# Editing a minibinder against methylamine utilization protein

The target was methylamine utilization protein from Sphaerotilaceae.

Target sequence: MLATLAVLSAPLVHAAVWTVQVRDAGGAPVPDAVVAVELKGQPSKAAAGTAATMGQRDRQFQPQLLIVQTGTAVNFPNFDTVRHHVYSFSPTKRFELKLYAGTPVEPVVFDKAGVAQLGCNIHDRMSAHIVVVDTPLFGRADAQGEVRLDLPPGDHRVRLWAPRLGNAAPTAQPLTVAAGAPGVLKVELRD

Starting binder sequence: QTFKELLKNFSEEEKEELFEKIMEFLMELVEIKDREEQKKLIEKNFPPKYQKKYKKLVEKKPPGNFSGEEHEKFFEIFAEFEDENR

In silico complex, binder last:
Amino acid sequence: MLATLAVLSAPLVHAAVWTVQVRDAGGAPVPDAVVAVELKGQPSKAAAGTAATMGQRDRQFQPQLLIVQTGTAVNFPNFDTVRHHVYSFSPTKRFELKLYAGTPVEPVVFDKAGVAQLGCNIHDRMSAHIVVVDTPLFGRADAQGEVRLDLPPGDHRVRLWAPRLGNAAPTAQPLTVAAGAPGVLKVELRD
Amino acid sequence: QTFKELLKNFSEEEKEELFEKIMEFLMELVEIKDREEQKKLIEKNFPPKYQKKYKKLVEKKPPGNFSGEEHEKFFEIFAEFEDENR
Repeated sequence: MLATLAVLSAPLVHAAVWTVQVRDAGGAPVPDAVVAVELKGQPSKAAAGTAATMGQRDRQFQPQLLIVQTGTAVNFPNFDTVRHHVYSFSPTKRFELKLYAGTPVEPVVFDKAGVAQLGCNIHDRMSAHIVVVDTPLFGRADAQGEVRLDLPPGDHRVRLWAPRLGNAAPTAQPLTVAAGAPGVLKVELRD
Repeated sequence: QTFKELLKNFSEEEKEELFEKIMEFLMELVEIKDREEQKKLIEKNFPPKYQKKYKKLVEKKPPGNFSGEEHEKFFEIFAEFEDENR
């Protein structure tokens, strides 16, 4: 009984930086994959007042891929001289910011985990993704399909997504992290 | 014709009006889960010439899951209809 309690009190001291490699079914790296790690069914929200920015410049969203935690307020400043429209039909967040210049008065709050695919349809076709996570750990894979995450040892679940999946929800799979020296964890993006 | 090419036929005021119509239609369409109700909404808003194109697009997946390219096809069909009937 007492030995079990001692084990439970120590897990966060042993987290280490692992490289997570995201591959497709053919073994090719998946750039811009989003990796979100659940810690034993403990969802996480953005801290109160957390804000992010997805601007519009040169008739493109900047960034074109944004990862936020649930509860984040996102501003959409328009840095172009022409008016833009921002819309989402995605189940995670359906909204419209009608033609505007500058920064809209109200940000858009993303409360539901999932993927919002955004567009602007009046002057040029523009697109972007906002990936909304309810996990404490997340990151975006680089050009080699790799993301470094500070992972405690244990049996976790990881959710994966990539831009080619559009507004489909991230898929979940097991992720076991061994105690000891960190290395590479390979995960497969399942379509 | 692409959506961008079709927009050249519209004044700035006409573009704003077109966009309002497109968004109103699509926001209603994406809320419908039943495929037969989706078809009825398409039939209500478009003559037969344009209905086949829309129905083909919604058969593949729910409109809320469309890619940007698929949204563009919706916009093209809508703009083509409005251009011919304005």

All structures and binding outcomes here were predicted computationally, not measured.

## The surface around target Phe89

Step 1 changed binder Leu7 to Tyr, Met23 to Trp and Gly64 to Leu, giving a poorer predicted binder than the start. Met23, on helix 2, had nestled against target His85, Tyr87, Phe89 and Glu96. The variant could not be placed reliably. Tryptophan may have been too bulky, though either accompanying edit could have contributed.

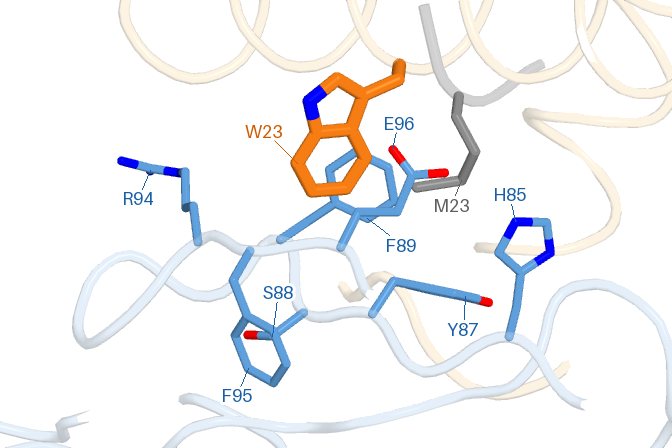
Binder Met23 to Trp beside target His85, Tyr87 and Phe89, with the old side chain gray, the new orange and target residues blue. Here and below, any dashes link polar atoms that lie close in one sampled model; a bond that most other predictions lack is treated as absent in the text.

In step 2, Met23 to Arg and His71 to Lys made a far poorer predicted binder. Both original residues had touched target Phe89, His71 from helix 5. No convincing complex emerged, perhaps because burying charges there would cost them their surrounding water.

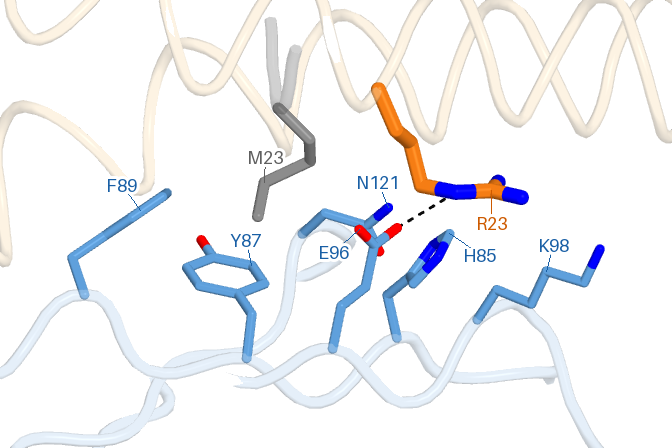
Binder Met23 to Arg near target Tyr87, Phe89 and Glu96.

Step 3 combined Lys4 to His, Phe19 to Tyr and Leu26 to Phe, and the result was a poorer predicted binder. On helix 2, Phe19 had rested against target Asn121 and Ile122, and Leu26 against Phe89. The new binding geometry was uncertain, leaving the cause unresolved.

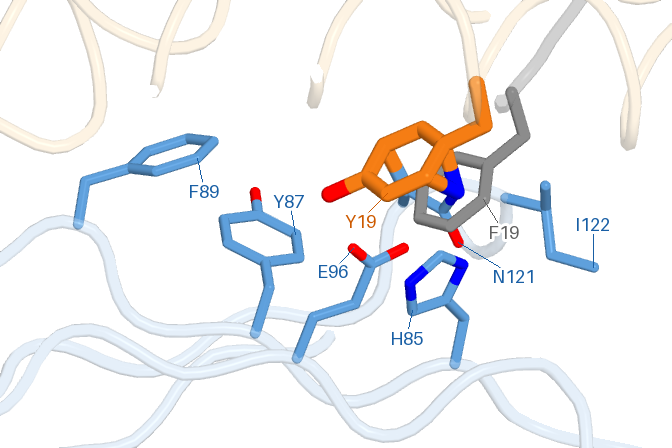
Binder Phe19 to Tyr near target His85, Asn121 and Ile122.

Step 4, Leu26 to Val with Asn65 to Leu, left predicted binding about the same. Valine still reached target Phe89, suggesting that a smaller aliphatic group sufficed, while binder loop residue 65 exchanged target Asn167 for Pro91. Neither edit was kept.

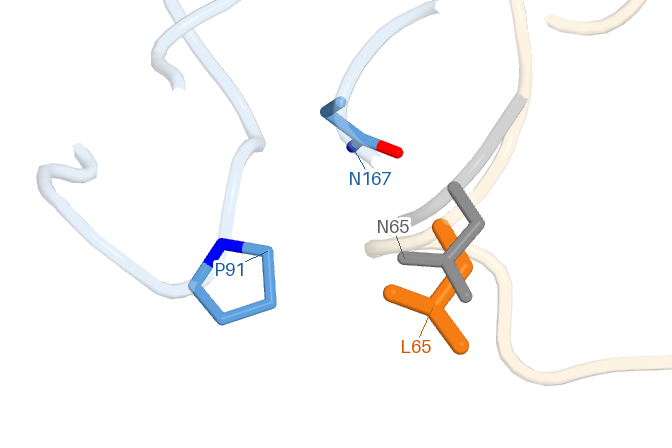
Binder Asn65 to Leu beside target Pro91 and Asn167.

Glu16 to Lys, Val30 to Asp and Asn65 to His yielded a far poorer predicted binder in step 5. Glu16 had formed a salt bridge with target Arg83, and Val30 had lain against target Phe89 and Arg94. No dependable arrangement was found. Repulsion from Arg83 and a carboxylate replacing nonpolar packing were both plausible causes.

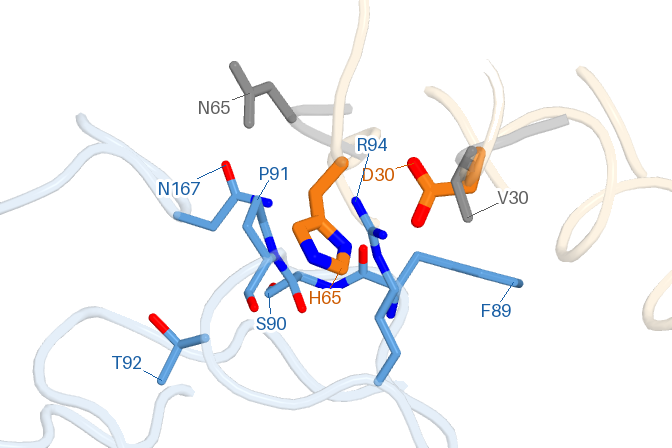
Binder Val30 to Asp and Asn65 to His, overlaid on the earlier design's pose, near target Phe89, Arg94 and Asn167.

Step 6 changed Phe19 to Ile, Met23 to Val and Met27 to Phe along helix 2, producing a comparable predicted binder. Val23 retained methionine's partners, Ile19 added target His85, and Phe27 added target Glu96. Losing the Glu31 salt bridge to target Arg94 and the Gly64 backbone hydrogen bond to target Asn167 may have offset these gains.

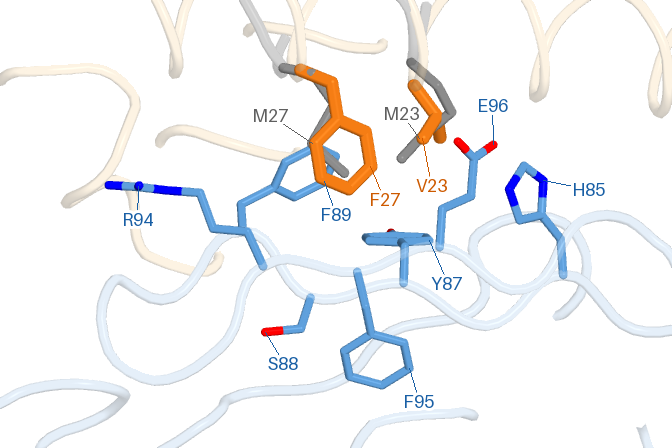
Binder Met23 to Val and Met27 to Phe near target Phe89, Phe95 and Glu96.

In step 7, Leu26 to Tyr alone gave a far poorer predicted binder. Leucine had leaned on target Phe89, whereas the variant had no reliable placement. Together with steps 3 and 4, this suggested too little room for an aromatic ring. The starting design remained the running best.

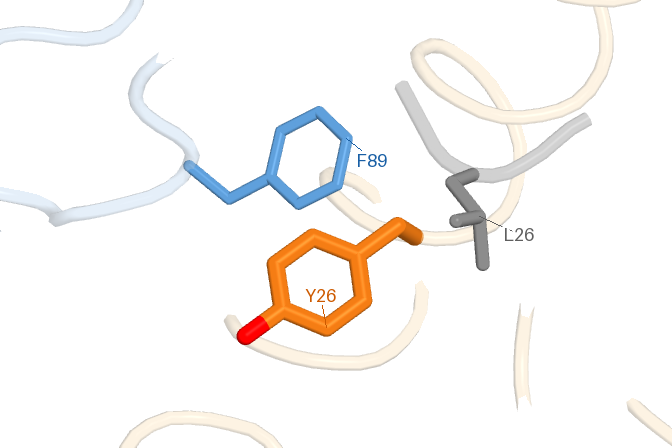
Binder Leu26 to Tyr beside target Phe89.

Step 8 changed His71 to Ile, and this better predicted binder became the running best. Both side chains met target Phe89, but nonpolar isoleucine probably suited that ring better. Other contacts shifted too: binder Leu7 settled against target Ile122 and binder Glu12 hydrogen-bonded to target His123, while binder Gly64 released target Asn167.

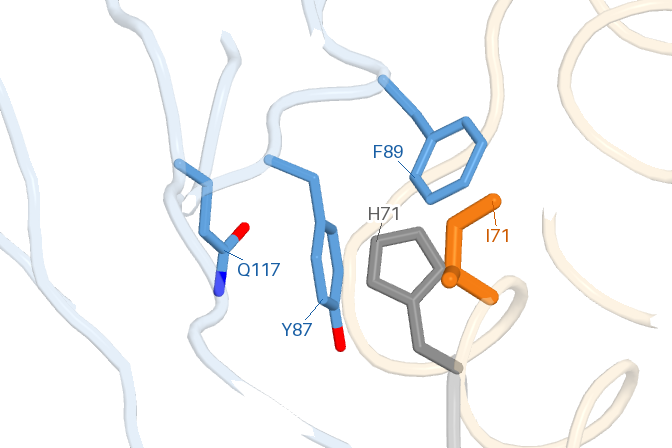
Binder His71 to Ile near target Tyr87, Phe89 and Gln117.

## The contact face of binder helix 2

Step 9 paired Met23 to Val with Met27 to Glu and produced a far poorer predicted binder than the running best. Both methionines had covered target Phe89, and the variant could not be positioned with confidence. Because Val23 had been tolerated in step 6, albeit among different neighbours, the charge at position 27 was the likelier cause.

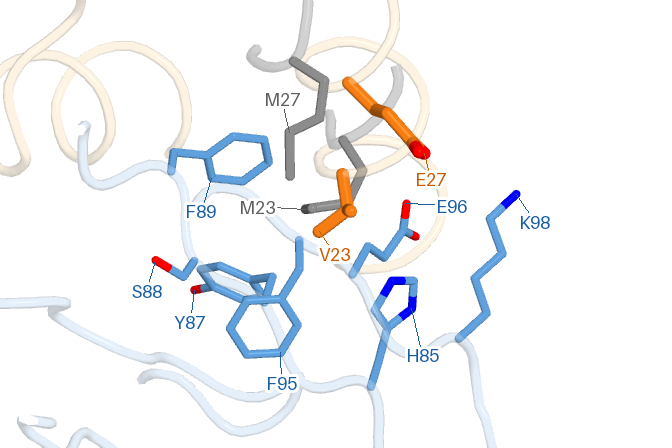
Binder Met23 to Val and Met27 to Glu near target Phe89, Phe95 and Glu96.

With Phe3 to Tyr, Phe19 to Val and Glu72 to Gln, step 10 left predicted binding essentially unchanged. Tyr3, on helix 1, traded packing against target Ile122 for hydrogen bonding to Asn121, and Gln72 bonded to target Tyr87. Val19 kept target His85 and gained Asn121 but lost Tyr87 and Ile122. The new hydrogen bonds may merely have replaced bonds to water, and the edits were dropped.

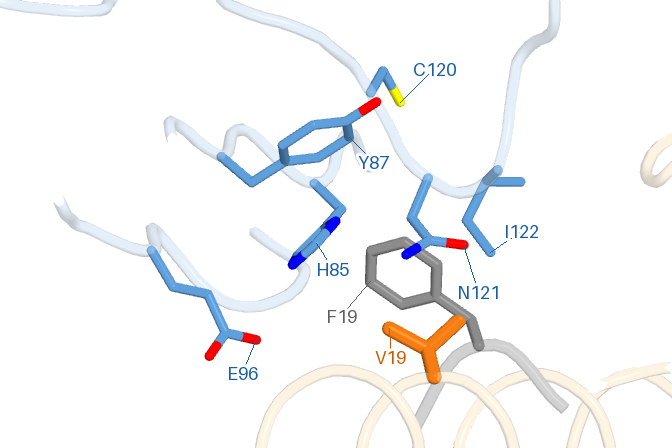
Binder Phe19 to Val near target His85, Asn121 and Ile122.

Step 11, Phe19 to Leu with Met27 to Phe, gave a better predicted binder, and both edits were carried forward. Where Met27 had touched target Phe89, the ring also reached Arg94, Phe95 and Glu96. Leu19 retained only target His85. Broader packing at position 27 plausibly helped, but that edit was never isolated, and its combination in step 6 had brought no gain.

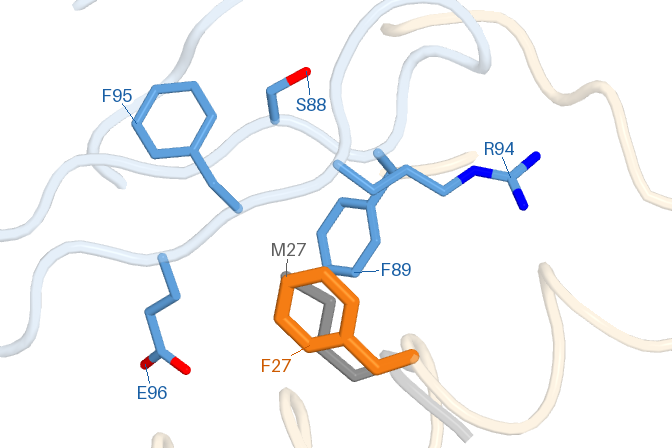
Binder Met27 to Phe beside target Phe89, Arg94, Phe95 and Glu96.

## Binder helix 5 and the preceding loop

Step 12 introduced Tyr54 to Phe, Asn65 to Met and Gly68 to Val. The variant was a better predicted binder and became the running best. Met65 lay against target Pro91 and Asn167, which asparagine had only grazed. Val68 preserved the backbone hydrogen bond to target Gln117 and added packing against Gln117 and Gly119. Either edit may have filled empty space. Position 54, on helix 4, had no lasting target contact before or after.

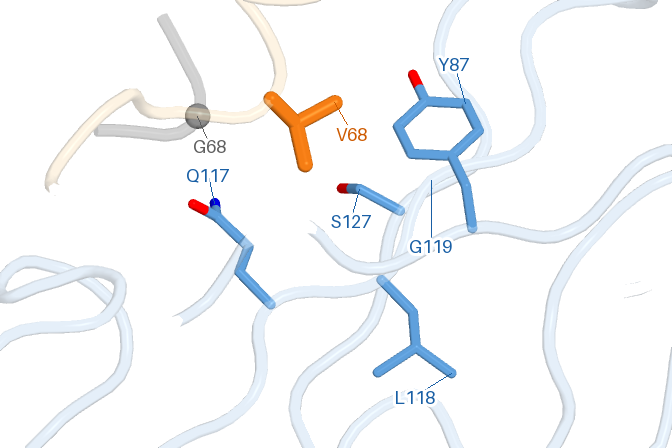
Binder Gly68 to Val near target Gln117, Leu118 and Gly119.

In step 13, Val68 to His, Glu69 to Trp and Phe75 to Ser made a far poorer predicted binder. His68 gained a hydrogen bond to target Tyr87, but Trp69 found no steady partner. Phe75 had spanned target His85, Tyr87 and Asn121, whereas serine scarcely reached Asn121. Removing that ring was a likely, though unproven, cause.

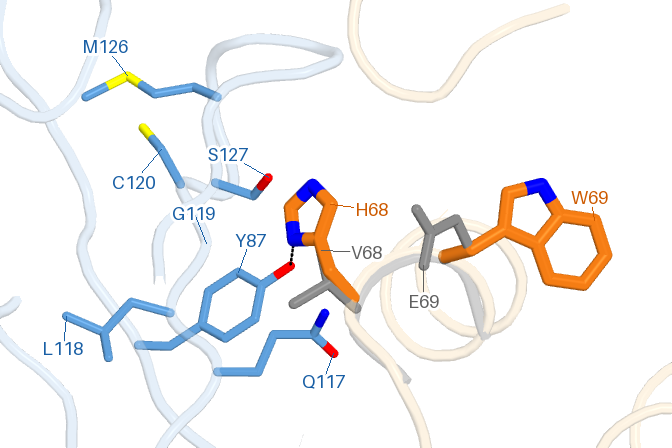
Binder Val68 to His and Glu69 to Trp near target Tyr87, Gln117 and Ser127.

Leu19 to Arg and Ile71 to Lys followed in step 14, yielding a poorer predicted binder. Arg19 left target His85 and Leu99 for Asn121 and Ile122, while Lys71 stayed against target Tyr87 and Phe89. Both hydrogen-bonded to Asn121, perhaps too little compensation for burying charge. Binder Glu12 also lost its salt bridge to target Arg83.

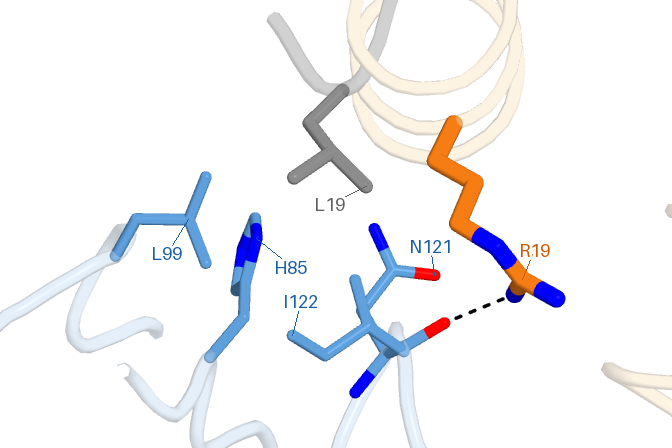
Binder Leu19 to Arg among target His85, Leu99, Asn121 and Ile122.

Step 15 changed Gly64 to Ser and Met65 to Glu in the loop, and a poorer predicted binder resulted. Ser64 gained a backbone hydrogen bond to target Asn167, but Glu65 only brushed that residue and lost target Pro91. Methionine's nonpolar packing may have been worth more than the added bond.

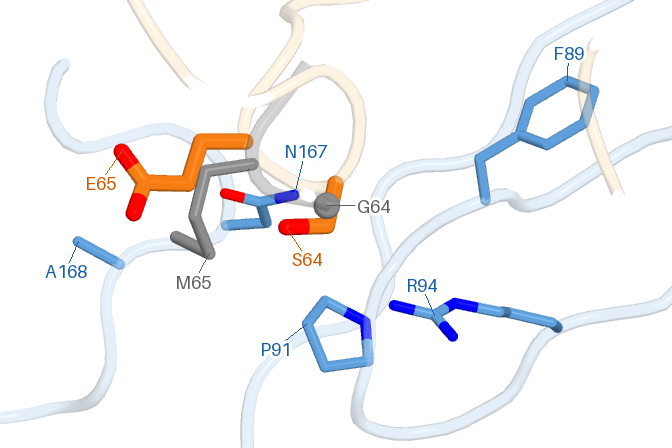
Binder Gly64 to Ser and Met65 to Glu near target Pro91 and Asn167.

Val68 to Leu and Phe75 to Tyr, in step 16, gave a poorer predicted binder. Leu68 touched target Tyr87, Gln117 and Leu118 but lacked valine's backbone hydrogen bond to Gln117. Tyr75 hydrogen-bonded to target Asn121 and exchanged His85 for Phe89. The larger side chains may have shifted helix 5.

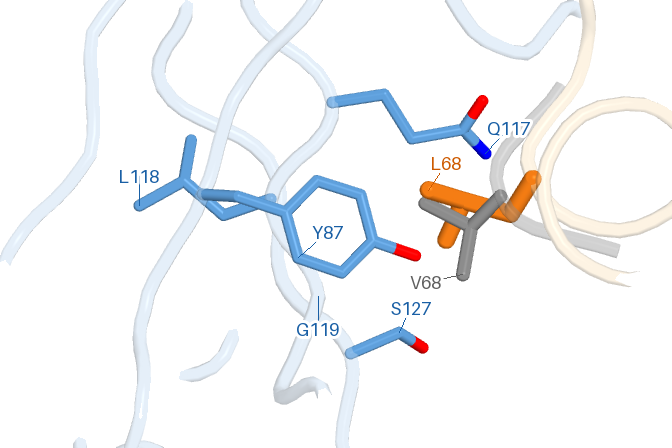
Binder Val68 to Leu near target Tyr87, Gln117 and Leu118.

## The whole interface

The overall best came from step 12 and was a far better predicted binder than the start, with a confidently modelled interface. It carried Phe19 to Leu, Met27 to Phe, Tyr54 to Phe, Asn65 to Met, Gly68 to Val and His71 to Ile.

Final binder sequence: QTFKELLKNFSEEEKEELLEKIMEFLFELVEIKDREEQKKLIEKNFPPKYQKKFKKLVEKKPPGMFSVEEIEKFFEIFAEFEDENR

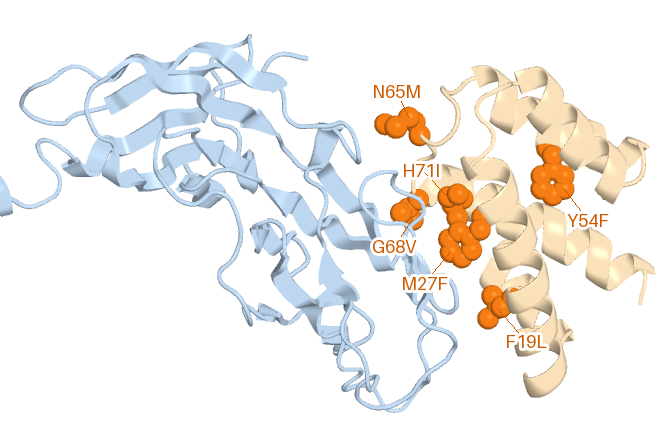
The final complex, with the target pale blue, the binder pale orange and side chains differing from the start as orange spheres.

The predictions favored nonpolar side chains around target Phe89, supplied by binder Met23, Leu26, Phe27, Val30 and Ile71. Binder Leu19 and Phe75 extended this surface over target His85. Nearby, the preferred combination placed flexible Met65 against target Pro91 and compact Val68 against target Gln117, with its backbone hydrogen bond intact. Acidic binder residues paired with target arginines: Glu12 and Glu16 with Arg83, Glu31 with Arg94, and Glu72 with Arg125.

The clearest predicted liability was tyrosine at binder position 26. Combined edits argued more tentatively against charges at 19, 23, 27, 30, 65 and 71, lysine at 16, tryptophan at 23, and serine at 75. Overall, the predictions favored closely fitting nonpolar packing over extra hydrogen bonds gained at its expense.